# Mutating a nanobody against TusB

The target is the sulfurtransferase complex subunit TusB, from Pseudomonadota: MTLHLLSRMIETREVAALLNATLRPGDTCLFIQSGVYLAVNNRFGELFSSPVSETVNFRALADHVSARGLSDLLAPKIHTIDYTEFVTLSAENDKCITW

The starting binder is a 120-residue nanobody: QVQLQESGGGLVQAGGSLRLSCAASGSTSSIIVMGWYRQAPGKQRELLASIESDGFLIYADSVKDRFTISRDNAKNTVYLQINSLKPEDTAVYYCNSLVRLSRRYSADYWGQGTQVTVSS

Folding the sequences together gives this model.
């Protein structure tokens, strides 16, 4: 399984399309840093509308979300995690791709 | 509700500079982040720079050396200084804001765009 780190606002729709084409069932997308702005309900729905997104785990780093005041704005599929969970997630995945 | 009006575009020679302005009106206290995007003919819209409500700045790697975002809170206006312009910078430049509409809902608002044309 692959861990996808979304650490930045996606710069183009070409990058978004590549991300969606790369996602596989059981993968995890983790929003960190300014990437957490992609996790708000209106933006998340536009990025992750493909059928494969129903089989992917969506997470956001709690501290980065709360630092930006976004906790109540996250899309329903997104669950927050702490740093301990992040370390575990990184260790348990075979690959990590940063977007 | 937020309304955005861009200005400052135009025709400029390669190597020149422009300052784009985006005036925000309406529920401006609910703005979470504002940013500048551009779209050239036949290309995808791309993020250039954004500024968070607390002043933190975000730049696309492709422009961080030449573009500068800034804000005048008294005028509810965000600026994009675009320097060392190249013909490939020719595009419509759009202002965007992410706005909190309610406790649990947000939306993006877009301006109509301002054309920047760089001649060689």
């Amino acid at each position: 399984m692959t861990l996808h780190l979304l650490s930045r606002m996606i710069e183009t729709r070409e990058v978004a399309a590549l991300l969606n084409a790369t996602l596989r069932p059981g993968d995890t997308c983790l929003f960190i840093q300014s990437g957490v702005y992609l996790a708000v309900n209106n933006r998340f729905g536009e990025l992750f509308s493909s059928p494969v997104s129903e089989t992917v785990n969506f997470r956001a780093l709690a501290d980065h979300v709360s630092a930006r005041g976004l906790s109540d704005l996250l899309a329903p599929k997104i669950h927050t995690i702490d740093y301990t969970e992040f370390v575990t997630l990184s260790a348990e995945n075979d690959k990590c791709i940063t977007w | 509700q937020v309304q955005l009006q861009e200005s400052g575009g135009g025709l400029v020679q390669a190597g020149g500079s422009l300052r784009l302005s985006c005036a925000a009106s309406g529920s401006t206290s609910s703005i979470i982040v504002m940013g500048w995007y551009r779209q050239a003919p036949g290309k995808q819209r791309e993020l250039l720079a954004s500024i968070e409500s607390d002043g933190f700045l975000i730049y696309a790697d492709s422009v961080k050396d030449r573009f500068t975002i800034s804000r005048d809170n008294a005028k509810n206006t965000v600026y994009l200084q675009i320097n060392s312009l190249k013909p490939e910078d020719t595009a419509v430049y759009y202002c965007n804001s992410l706005v909190r509409l309610s406790r649990r809902y947000s939306a993006d608002y877009w301006g109509q765009g301002t054309q920047v044309t760089v001649s060689s």

Residues are numbered sequentially along each chain, without an antibody numbering scheme. All structures and binding outcomes here are computer predictions, and none has been measured.

## The site

TusB offers nonpolar surface at M9, Y37, V40, L70 and L73, mixed with polar and charged residues such as R8, N42, R43, R68 and D72.

Among the nanobody's three binding loops, CDR1 sets I32 and V33 against TusB Y37, CDR2 pairs E52 with TusB R68, and CDR3 reaches from TusB V40 and R43 to D72 and L73. The framework also takes part, with L47 forming a backbone hydrogen bond to TusB E11 and D61 a salt bridge to TusB R8. Each candidate is built on and compared with the current lead, initially the starting design.

## E52L and S106I

With E52L and S106I, the nanobody is predicted to bind much more weakly. In the lead, E52 hydrogen-bonds to TusB Y37 and forms a salt bridge with R68, while binder S106 hydrogen-bonds to TusB N42. Hydrocarbon side chains can make none of these bonds, a plausible cause, though the candidate yields no reliable structure to inspect.

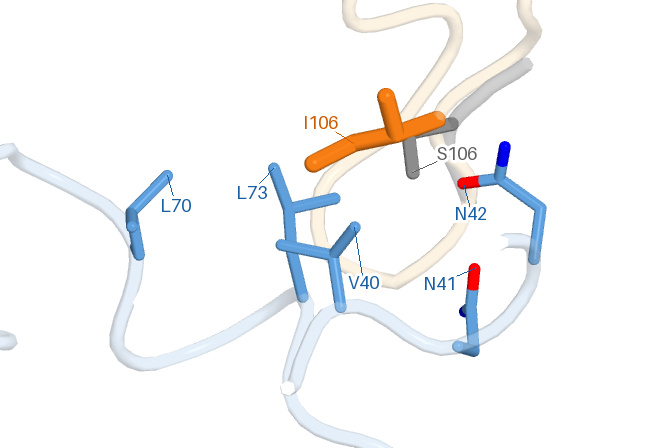
S106I is overlaid on the lead's pose near TusB N42 and L73, with the old side chain gray, the new one orange and target residues blue. Throughout, dashed lines are the polar contacts of just the one model drawn; only those that persist from model to model count as bonds in the text.

## I32L and R100E

The calculation disfavors I32L with R100E. Originally, I32 rests against TusB Y37 and L70, and R100 hydrogen-bonds to the backbone of TusB G69 while lying along L73. The candidate docks differently, with L32 against TusB I10 and E100 near the like-charged TusB E11. Either mutation could have unsettled the original arrangement.

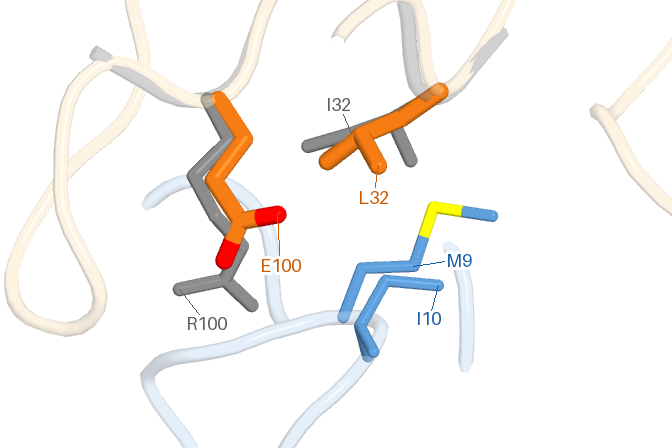
I32L and R100E appear with TusB M9 and I10, with the old binder superimposed on the new pose.

## V33L, R103L and R104S

Together, V33L, R103L and R104S are predicted to be very damaging. The pose changes: binder position 33 keeps TusB Y37 but loses M9, and positions 103 and 104 leave TusB D72 and N41 for R8. Losing the salt bridge from binder R103 to TusB D72 may help release the loop.

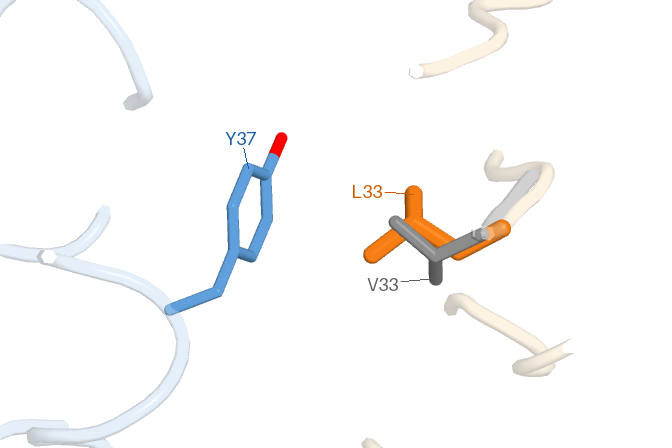
V33L is shown beside TusB Y37, with the old binder superimposed on the new pose.

## R100T and D108E

R100T with D108E is strongly disfavored. No dependable pose emerges, so only the old contacts offer clues. Threonine is probably too short to reach TusB G69 as R100 does. Glutamate keeps the charge of binder D108, but its extra length may spoil the hydrogen bond to TusB N42 and the salt bridge to R43.

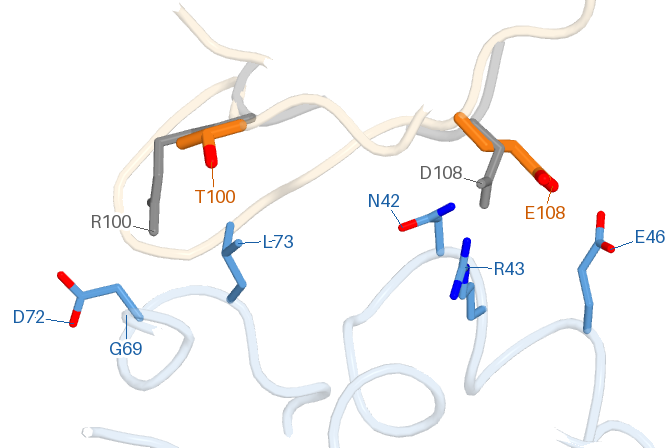
D108E and R100T are overlaid on the lead's pose near TusB N42, R43, G69 and L73.

## F56T and S106A

The candidate carrying F56T and S106A is predicted to bind more tightly, and it becomes the current lead. Position 56, in CDR2, makes no lasting target contact before or after. In CDR3, A106 gives up serine's hydrogen bond to TusB N42 but stays against L73, while binder I58 loses contact with TusB S34. A small nonpolar side chain may suit the neighboring leucine, although the gain cannot be assigned to either mutation.

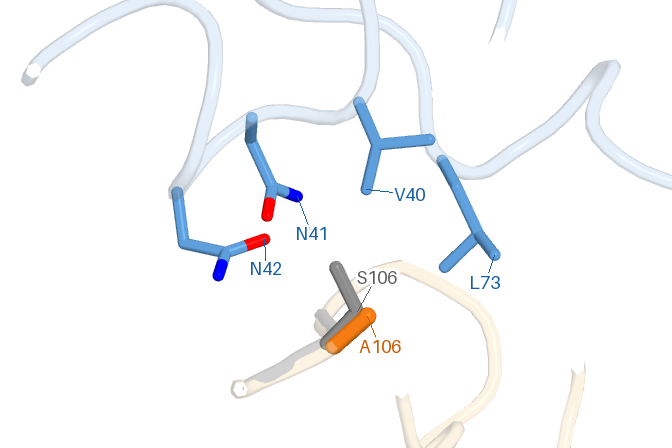
S106A is shown with TusB V40, N41, N42 and L73.

## L98F and S102A

Predicted binding falls sharply with L98F and S102A. Like the leucine it replaces in CDR3, F98 lies against TusB V40 and R43, and position 102 still only grazes TusB L73. Elsewhere, binder N96 loses a hydrogen bond to TusB R43, while binder I58 and Y105 gain contacts. The larger ring may disturb the fit around that arginine.

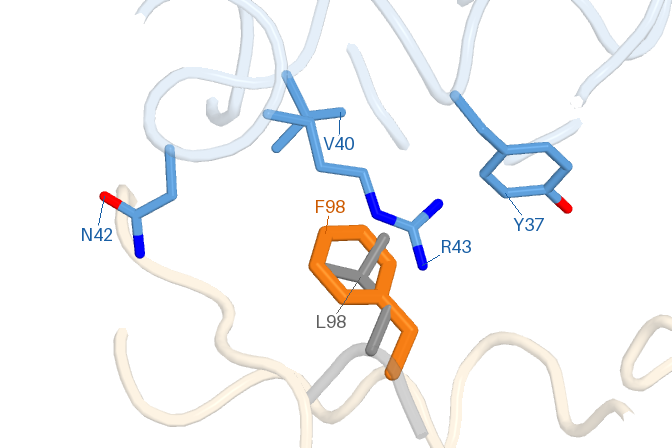
L98F is shown among TusB Y37, V40, N42 and R43.

## S50M, L98Q and A107I

The calculation strongly disfavors S50M, L98Q and A107I. In CDR2, M50 gains packing against TusB M9 and Y37, while position 107 stays at the fringe of TusB N42. Binder Q98 still meets TusB V40 and R43, so lost contacts do not explain the result. Placing a polar amide against valine may be costly.

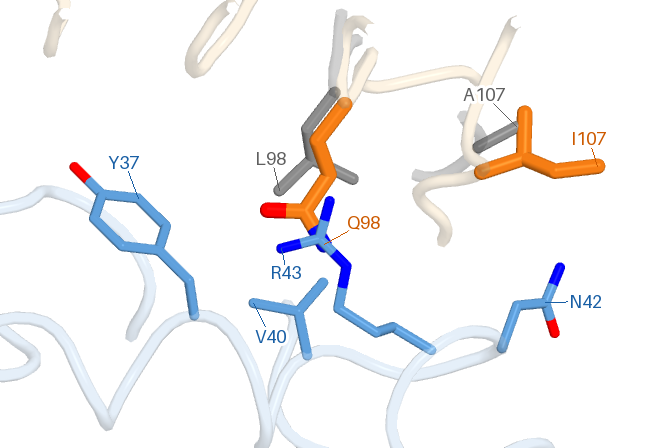
L98Q and A107I appear with TusB Y37, V40, N42 and R43.

## E52V and A107S

E52V with A107S is predicted to bind far more weakly. Valine stays against TusB Y37 but loses both the hydrogen bond to it and the salt bridge to R68. Since binder position 107 hardly meets the target in either form, those missing polar bonds are the likelier cause.

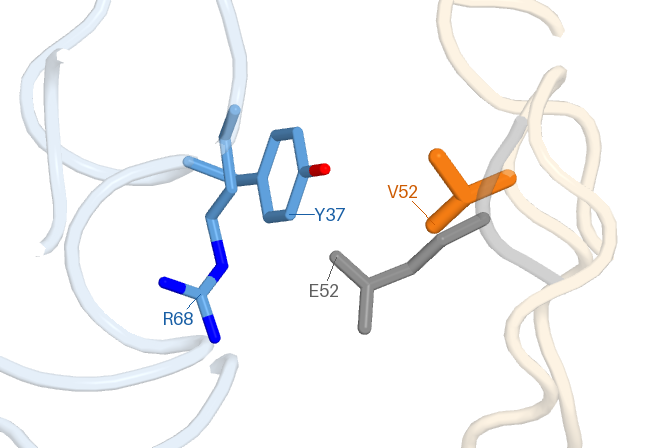
E52V is shown beside TusB Y37 and R68.

## E52P and R104M

The pair E52P and R104M is predicted to be damaging. Proline also keeps contact with TusB Y37 while giving up glutamate's polar bonds. Binder M104 retains the hydrogen bond to TusB N41, which comes from the binder's backbone and needs no arginine. New contacts from binder I58, D61 and Y105 may soften the loss.

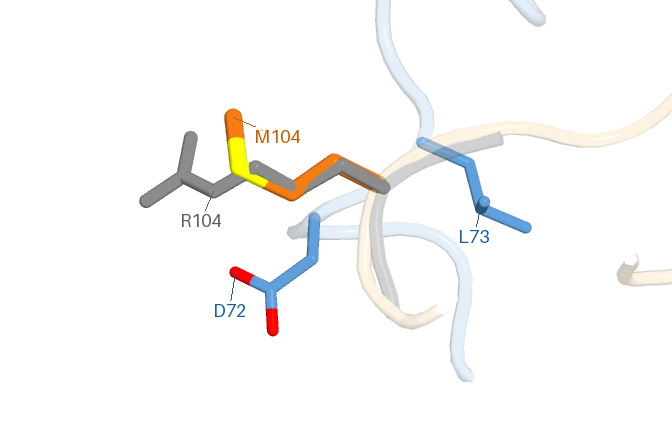
R104M is shown with TusB D72 and L73.

## L98Q and R103N

Much weaker binding is predicted for L98Q with R103N. Q98 now only brushes TusB V40 and R43, and the shorter, neutral N103 loses the salt bridge to TusB D72. Binder R100 picks up a bridge to that aspartate, apparently too little to offset loosening at both positions.

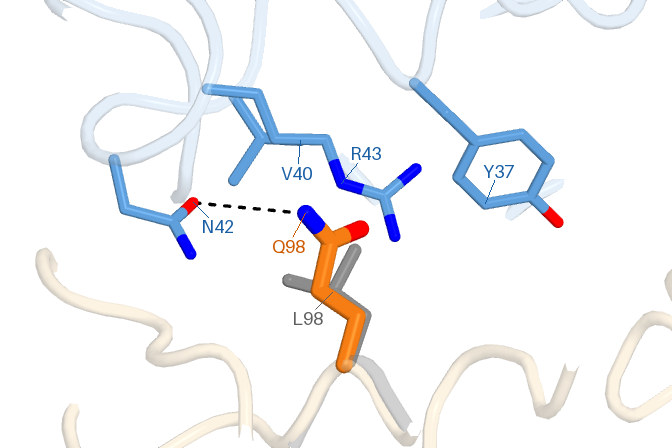
L98Q is shown among TusB Y37, V40, N42 and R43.

## N96D, R103Y and R104Y

N96D, R103Y and R104Y are disfavored as a group. At the base of CDR3, D96 turns a hydrogen bond with TusB R43 into a salt bridge. Both tyrosines lie against TusB D72, but Y103 offers a hydrogen bond where arginine supplied an opposite charge. That lost charge pairing may outweigh the added contacts.

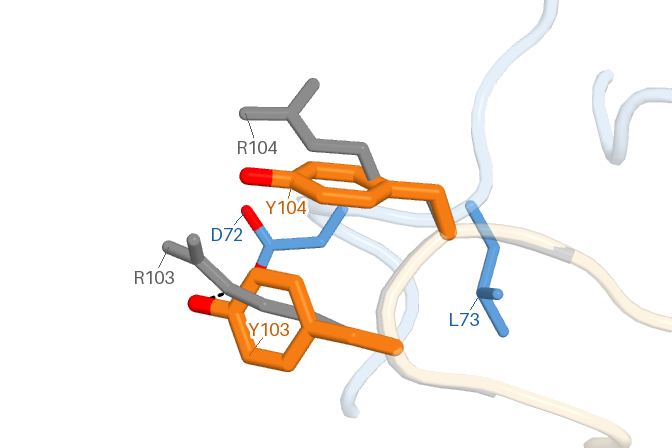
R103Y and R104Y appear beside TusB D72 and L73.

## L98Y and A107Y

Introducing L98Y and A107Y is predicted to be highly damaging. Y98 keeps contact with TusB V40 and R43 and adds a hydrogen bond to the backbone of N41, while binder Y107 remains peripheral. Binder I32, however, loses contact with TusB Y37, suggesting that the added bulk shifts the neighboring fit.

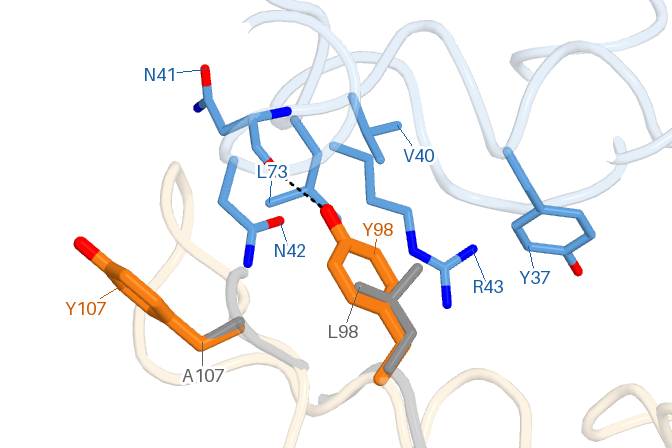
L98Y and A107Y are shown with TusB Y37, V40, N41, N42 and R43.

## E52F, L98Y and A106S

The combination of E52F, L98Y and A106S is heavily disfavored. It cannot be placed on TusB with confidence. It removes the charge facing TusB R68, enlarges the side chain against V40 and restores serine beside L73, and any of these could contribute.

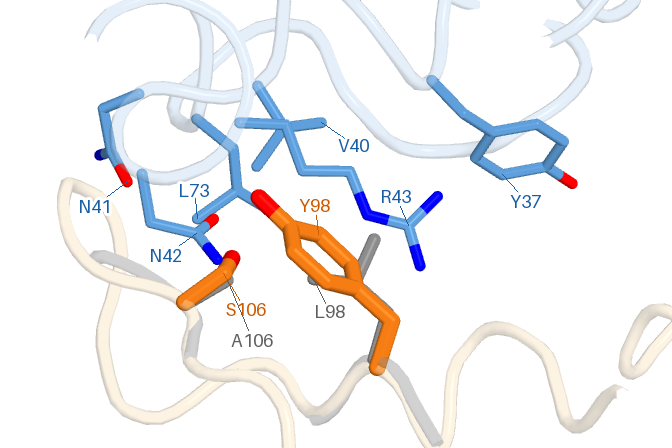
L98Y and A106S are overlaid on the lead's pose near TusB V40, N42, R43 and L73.

## N96Q and L98Q

With N96Q and L98Q, binding is expected to be much weaker. In the lead, N96 hydrogen-bonds to TusB R43, and L98 rests against that same arginine and TusB V40. Lengthening one side chain and making the other polar may disrupt this patch, but the pose is too uncertain to tell.

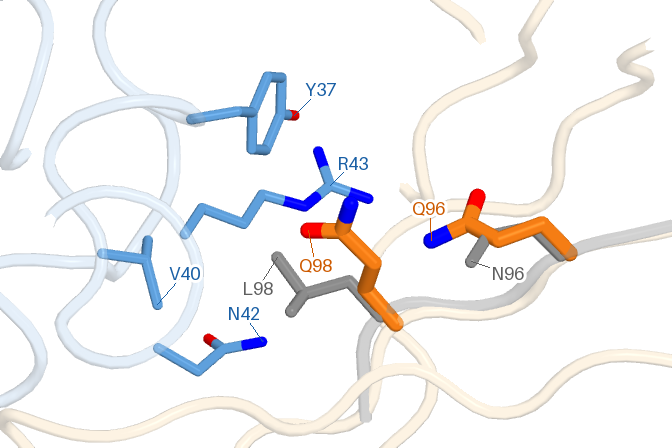
N96Q and L98Q are overlaid on the lead's pose near TusB V40 and R43.

## E52F and R104G

E52F with R104G is predicted to be severely damaging. There is no trustworthy pose, but phenylalanine cannot reproduce glutamate's polar bonds to TusB Y37 and R68. Glycine could in principle keep the backbone hydrogen bond to TusB N41, though it may make CDR3 too flexible.

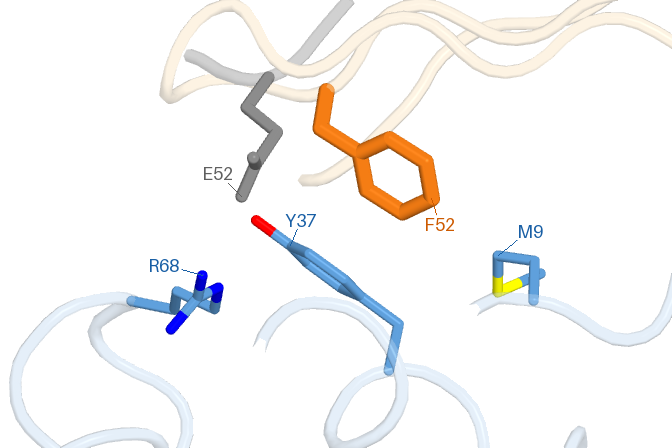
E52F is shown with TusB M9, Y37 and R68.

## S30G, L57T and Y105E

The calculation favors S30G, L57T and Y105E, and all three join the current lead. Positions 30 in CDR1 and 57 in CDR2 have no persistent target contact in either form. In CDR3, Y105 skims TusB N41 and L73, whereas E105 skims only the leucine. The contacts do not explain the gain, which might reflect loop shape or overall charge.

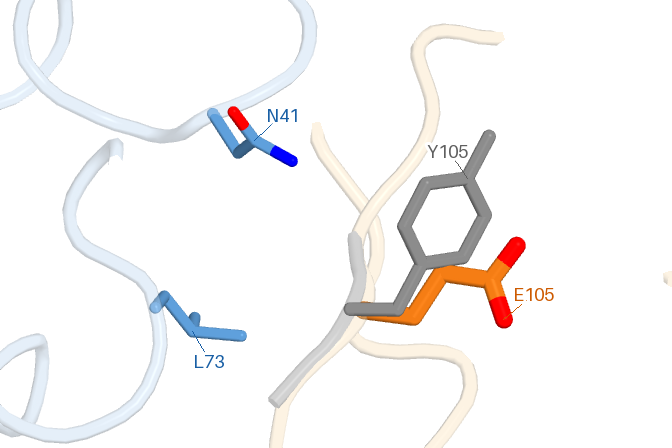
Y105E is shown near TusB N41 and L73.

## L98M and A107V

L98M with A107V is predicted to bind more weakly. Methionine keeps contact with TusB V40 and R43 and also reaches Y37, while binder V107 scarcely meets TusB N42. A flexible nonpolar chain may be an imperfect substitute for branched leucine, even though it touches more of the target.

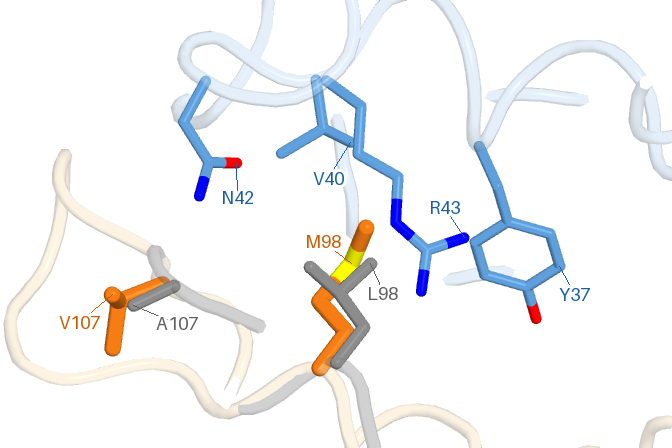
L98M and A107V appear with TusB Y37, V40, N42 and R43.

## The resulting design

The best design carries S30G, F56T, L57T, Y105E and S106A. It is predicted to bind much more tightly than the starting nanobody, and its interface is modelled with confidence.

Its sequence is: QVQLQESGGGLVQAGGSLRLSCAASGSTSGIIVMGWYRQAPGKQRELLASIESDGTTIYADSVKDRFTISRDNAKNTVYLQINSLKPEDTAVYYCNSLVRLSRREAADYWGQGTQVTVSS

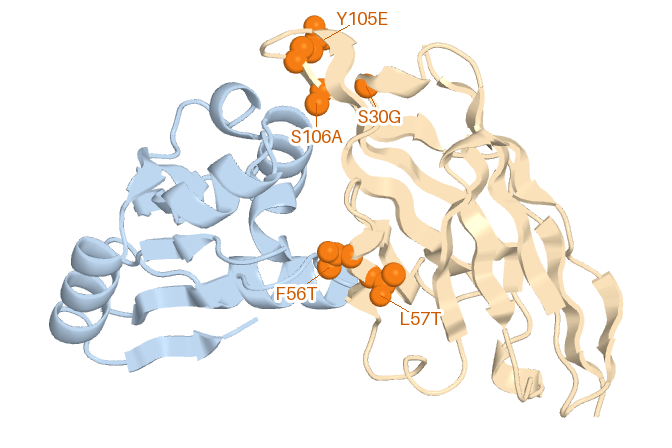
The whole complex shows TusB in pale blue and the nanobody in pale orange, with side chains that differ from the start as orange spheres.

## What TusB wants from a binder

The predictions favor keeping nonpolar packing flanked by matched charges. Binder I32 and V33 cover TusB Y37, leucine at 98 fits against TusB V40 and R43, and a small alanine at 106 sits beside TusB L73. Acidic side chains at 52, 61 and 108 pair with TusB R68, R8 and R43, respectively, and arginine at 103 pairs with TusB D72. Binder N96, R100 and the backbone of L47 add hydrogen bonds.

The most repeated warnings concern binder E52 and L98. Every candidate with a nonpolar replacement at 52 is disfavored, as is every one with an aromatic residue, glutamine or methionine at 98. Candidates that replace binder N96, R100, R103 or D108 also lose ground. Because mutations always come in groups, these assignments remain inferences.

Extra bulk and extra contacts do not by themselves improve predicted binding. The favored candidates preserve the central packing and salt bridges while placing smaller side chains at the edge of the interface or outside it.